Worked Problems in Nanobody Design against LptC

The target is the LPS export ABC transporter periplasmic protein LptC, from a marine metagenome.

Target sequence: MTNEGLVRAIVHSGYLKKFQQKNFIFLEDSVTVDFFDHSEIHTTHLTSNSAEINEKSNFMRAIQSVVVKSDSGITLFTDTLSWDHSKQRIFTDDSVQVVTEKQDTLYGVGFESDMEMKYWKILKPSGVTDRMINE

Starting nanobody, with residues numbered sequentially along the chain: EVQLVESGGGLVQTGGSLRLSCTASGSISSFNTIGWYRQVPGTQYELVAGIFGESIILYEDSVKGRFTISRDNAKNTLYLQMNSLKPEDTGMYYCAGDEKVTGENSWGQGTQVTVSS

Every structure and every outcome described here is computed, not measured, so all statements about binding are predictions.

Problem: I57 lies in the binder's CDR2. What does I57T do to the starting design?

Solution: The variant is computed to be unfavorable, so I57 stays. The isoleucine side chain rests against the target's V7, while its backbone pairs with A9 and V11. Threonine keeps the backbone pairing but loses the V7 contact, and nearby binder contacts to R8 and A9 drop out too. A likely reason is that threonine is more polar and offers less greasy surface to V7.

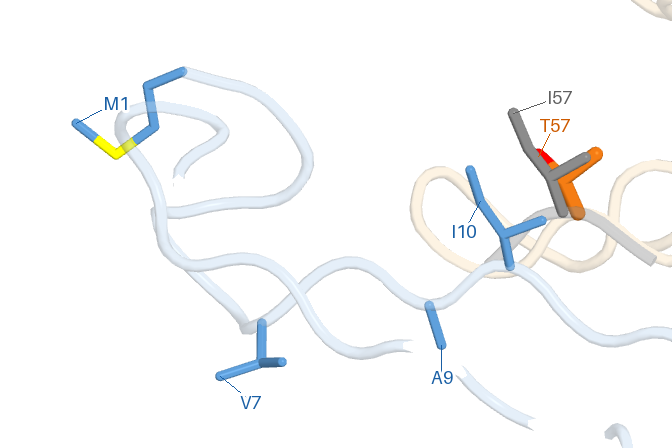
Close-up of I57T, with the old side chain in gray, the new one in orange and the target's residues, M1, V7, A9 and I10, in blue. These views use one predicted model apiece and draw its polar contacts as dashes; the description keeps to bonds found in a majority of the models.

Problem: G103 is in CDR3 and has no side chain to offer. What happens with G103E, which adds a negative charge?

Solution: Computed binding is essentially unchanged, and G103 is kept. The glycine has no steady contact with the target, whereas the glutamate forms a salt bridge with the target's K56. The new pairing makes chemical sense, but it brings no predicted gain; perhaps a charge pair at the surface is largely offset by the cost of stripping water from both partners.

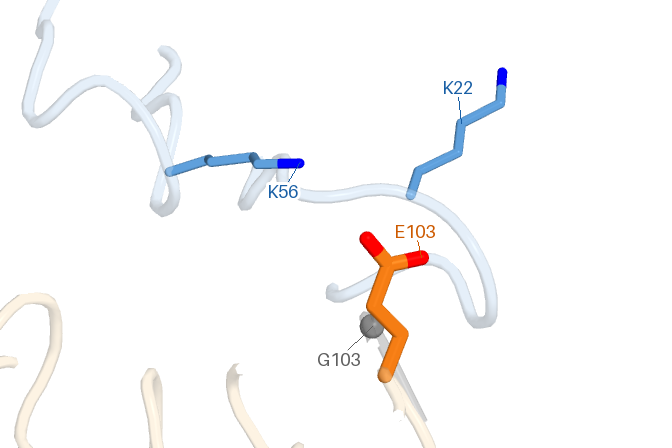
Close-up of G103E, with the target's K22 and K56.

Problem: F52 is an aromatic residue in CDR2. How does the design respond to F52K?

Solution: Computed binding goes down sharply, and F52 remains. The phenylalanine lies against the target's E55. Lysine could in principle attract that negative charge, yet the model finds no reliable placement for the variant, so its contacts cannot be read. The outcome suggests that the aromatic surface matters more here than a positive charge.

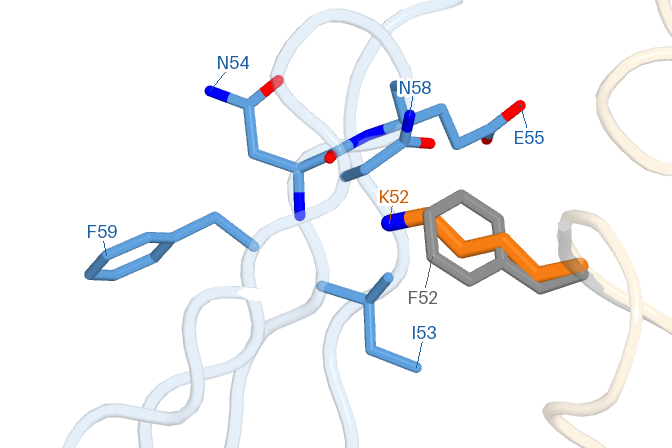
Close-up of F52K, the variant laid onto the earlier design's pose, with the target's I53, N54, E55, N58 and F59.

Problem: I56 is another CDR2 residue. I56L keeps the size and greasiness but changes the branching. Is that enough to matter?

Solution: It is: the change is predicted to diminish binding, and I56 stays. Isoleucine touches the target's A9; leucine touches A9 and also I53. The variant therefore does worse despite an added contact, and the contacts alone don't explain why. Side-chain shape may be involved, but that is a guess.

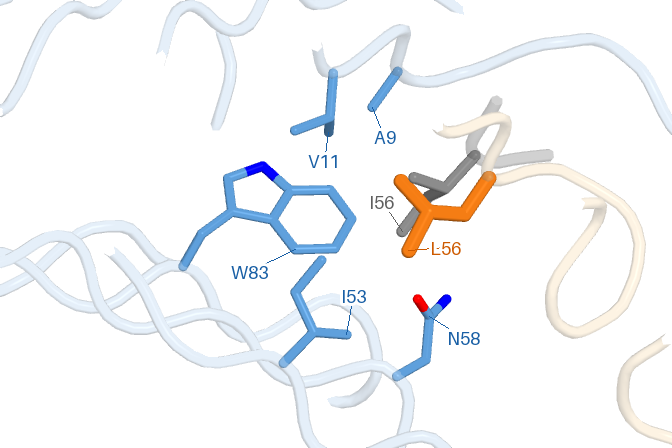
Close-up of I56L, with the target's A9, V11, I53, N58 and W83.

Problem: I51 sits in CDR2 without a steady target contact of its own. Can I51V, which removes a single carbon, alter the interface?

Solution: The modelled interaction gets stronger, and V51 is carried forward in the best design so far. Valine doesn't touch the target steadily either. The differences appear at other binder residues: E46 now rests on the target's Y15, and L47 gains backbone pairing with L16 and a contact with I25. The effect looks indirect, perhaps a small adjustment in packing, though the contacts don't show how it arises.

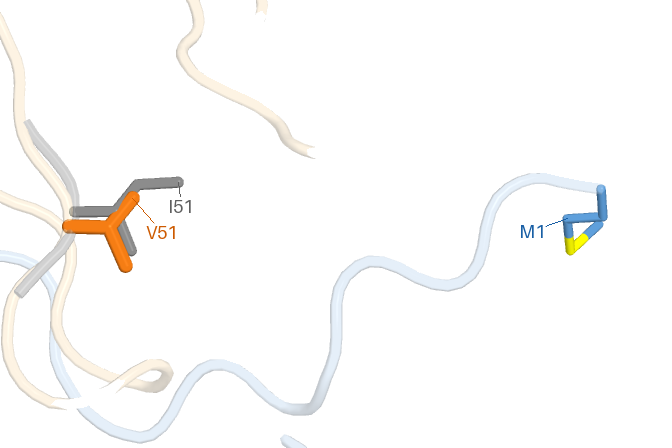
Close-up of I51V, with the target's M1.

Problem: With V51 in place, I56 touches more of the target than it did in the starting design. What does I56L do on this background?

Solution: This variant is computed to be strongly unfavorable, and I56 is retained. Isoleucine contacts the target's A9, M60 and H85. Leucine keeps A9 but exchanges the other two for V11 and I53, while the binder's L47 loses its backbone pairing with L16 and its contact with I25. One plausible reading is that the differently branched side chain fits this surface less well.

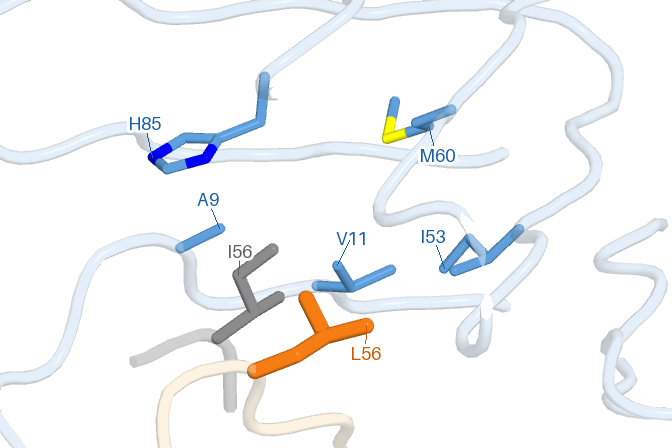
Close-up of I56L on the V51 background, with the target's A9, V11, I53, M60 and H85.

Problem: I57L, in CDR2, also trades one greasy side chain for another of equal size. Which way does it go?

Solution: It is predicted to boost binding, so L57 joins V51 in the best design so far. The recorded contacts at this position are the same before and after: the side chain on the target's V7 and I10, the backbone paired with A9 and V11. Elsewhere the binder's T33 gains a contact with I25, while N32 loses a hydrogen bond to the backbone of E55 and E46 leaves Y15. This mixed exchange doesn't account for the gain.

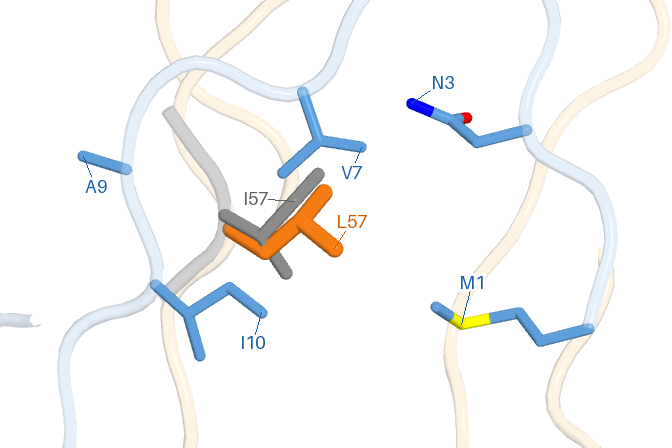
Close-up of I57L, with the target's M1, N3, V7, A9 and I10.

Problem: S55 is a small polar residue in CDR2. What follows from S55R, a much longer and positively charged replacement?

Solution: The computed outcome is about neutral, and S55 stays. Serine pairs through its backbone with the target's R8 and A9, touches R8 and hydrogen-bonds to H85. Arginine keeps the pairing and reaches L6, but gives up H85 and brings its positive charge close to that of R8. Several neighboring contacts come and go as well. Extra reach and like-charge repulsion may roughly cancel.

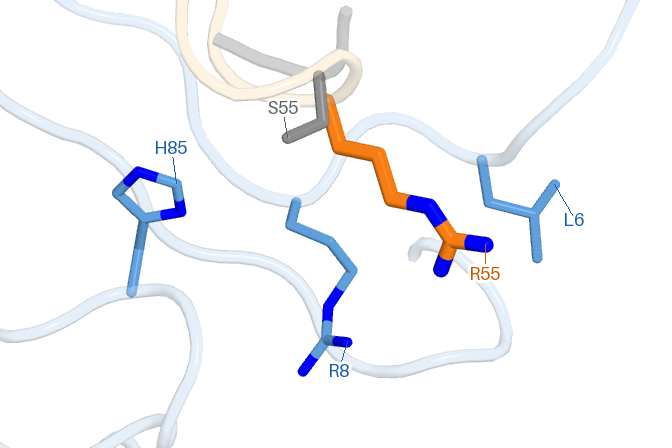
Close-up of S55R, with the target's L6, R8 and H85.

Problem: Position 57 now holds leucine. What does the shorter valine do in L57V?

Solution: Computed binding falls by a large margin, and L57 is kept. Leucine covers the target's V7 and I10; valine still touches V7 but no longer I10, and the binder's T33 loses I25. The backbone pairing with A9 and V11 survives. The smaller side chain probably leaves part of the greasy surface uncovered.

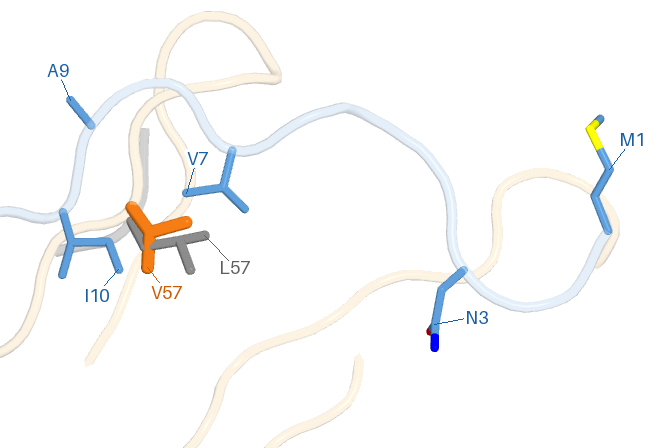
Close-up of L57V, with the target's M1, N3, V7, A9 and I10.

Problem: F52W puts a larger aromatic ring system in CDR2, one that can also hydrogen-bond. Does the site accommodate it?

Solution: The variant is computed to be favorable, and W52 is carried forward with V51 and L57. Phenylalanine contacts the target's I53, E55 and N58. Tryptophan gives up E55 but holds I53 and N58, adds F59, M60 and W83, and hydrogen-bonds to N58. Its broader aromatic surface likely explains much of the benefit, even though the binder's D98 loses a salt bridge with K18.

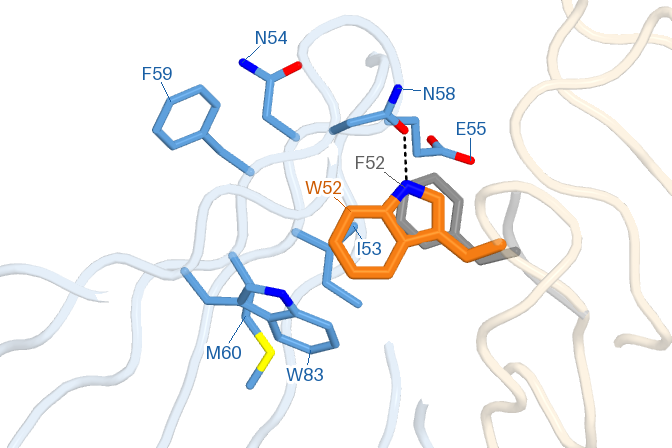
Close-up of F52W, with the target's I53, N54, E55, N58, F59, M60 and W83.

Problem: In the best design so far, G103 in CDR3 has a backbone contact with the target. What does G103E do now?

Solution: Computed binding barely moves, and G103 remains. The glycine's backbone hydrogen bond to the target's N23 disappears, and glutamate instead lies against K56. Nearby, E99 gains a backbone hydrogen bond to K56, while D98 and N105 lose hydrogen bonds to N23 and K18. The gains and losses appear to balance.

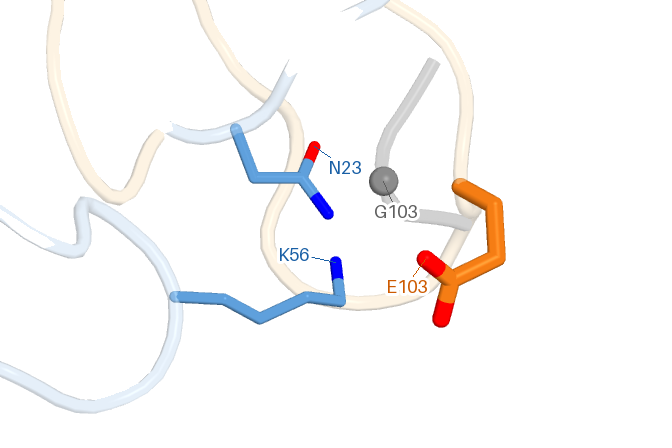
Close-up of G103E on the W52 background, with the target's N23 and K56.

Problem: G53, beside W52 in CDR2, is another glycine. Does G53N, with its polar side chain, change the prediction?

Solution: There is no meaningful shift, and G53 is kept. Glycine makes only marginal contact with the target's N58 and H85; asparagine settles against H85. It has no recorded hydrogen bond to the target, which may be why the added polar group brings no advantage.

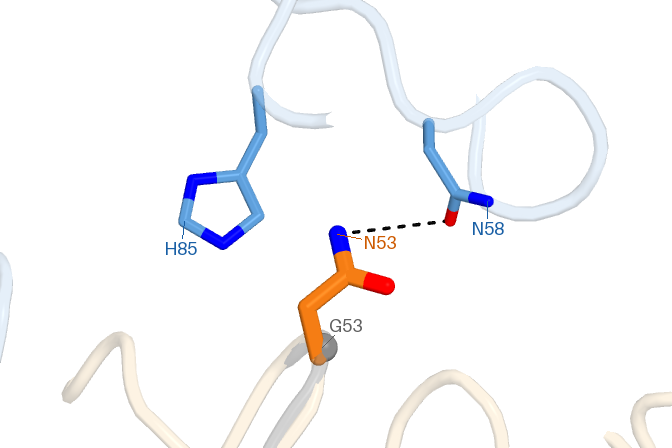
Close-up of G53N, with the target's N58 and H85.

Problem: L58 is a greasy CDR2 residue. L58Y offers more surface plus a hydroxyl group. What is the result?

Solution: The modelled interaction gets much weaker, and L58 stays. Leucine contacts the target's V11 and I53. Tyrosine contacts V11, L16 and L27 and hydrogen-bonds to S13, but loses I53, and the whole binding pose shifts. Among other changes, T33 loses its hydrogen bond to E55. The bulkier ring may not fit without disturbing its surroundings.

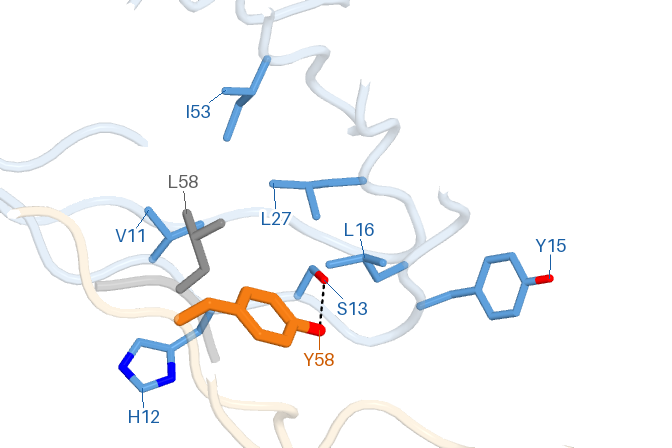
Close-up of L58Y, with the target's V11, H12, S13, Y15, L16, L27 and I53.

Problem: I56 now sits near W52 in a rebuilt CDR2 surface. How does I56L fare on this background?

Solution: It is computed to be unfavorable, and I56 is retained. Both side chains contact the target's A9, W83 and H85, so position 56 itself offers no explanation. The one recorded loss is the hydrogen bond between the binder's W52 and the target's N58, which may contribute.

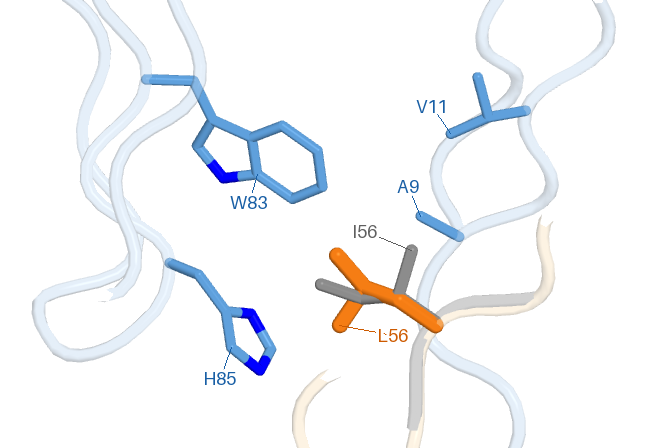
Close-up of I56L on the W52 background, with the target's A9, V11, W83 and H85.

Problem: Y59 closes this stretch of CDR2. Y59F removes only its hydroxyl. Is that group needed?

Solution: Apparently not: the prediction is nearly the same, and Y59 stays. Both rings rest on the target's I10 and H12, and both residues keep backbone pairing with V11 and S13. The hydroxyl has no recorded target contact, which fits the neutral result.

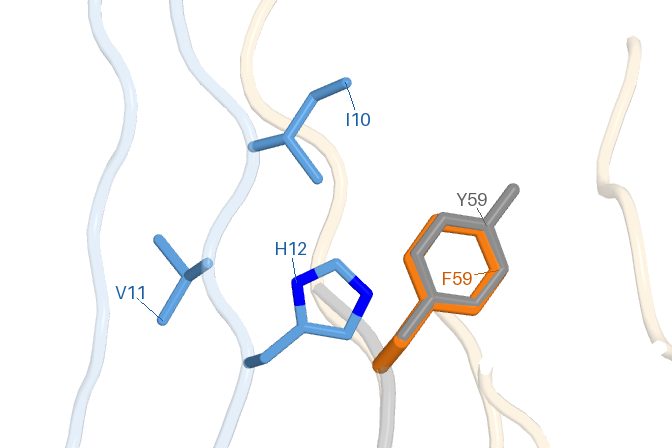
Close-up of Y59F, with the target's I10, V11 and H12.

The overall best design carries I51V, I57L and F52W, and its predicted binding is far better than that of the starting nanobody.

Final nanobody: EVQLVESGGGLVQTGGSLRLSCTASGSISSFNTIGWYRQVPGTQYELVAGVWGESILLYEDSVKGRFTISRDNAKNTLYLQMNSLKPEDTGMYYCAGDEKVTGENSWGQGTQVTVSS

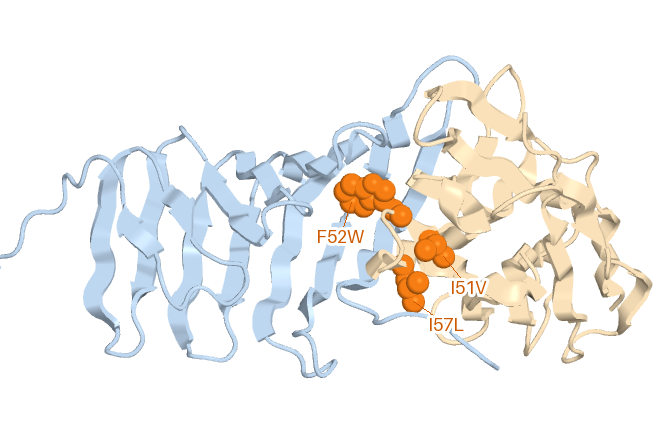
The whole final complex, with the target in pale blue, the binder in pale orange and the side chains that differ from the start as orange spheres.

What does this target want from a binder? The predictions favor a CDR2 that pairs along the target's strand from R8 to S13 through the backbones of S55, L57 and Y59, while its side chains cover the greasy surface nearby. Position 52 wants a broad aromatic: tryptophan does better than phenylalanine, and lysine does far worse. Position 57 wants a full-sized greasy side chain, with leucine favored over isoleucine and over the smaller valine; threonine also falls short of isoleucine. Position 56 favors isoleucine over leucine on every background examined, though the contacts don't settle why. Position 58 favors leucine over tyrosine, and position 59 accepts either tyrosine or phenylalanine.

Around this core, D61 bonds to the target's S13 and G14, T33 to E55, and L47 covers L16 and I25; none of these three was varied, so their importance is inferred from contacts alone. Valine at 51 helps without touching the target. Added polar or charged groups at 53, 55 and 103 make little predicted difference, even where they find a partner. The changes to avoid are those that shrink or polarize position 57, put a charge at 52, or crowd position 58. A new contact is not by itself a sign of better predicted binding.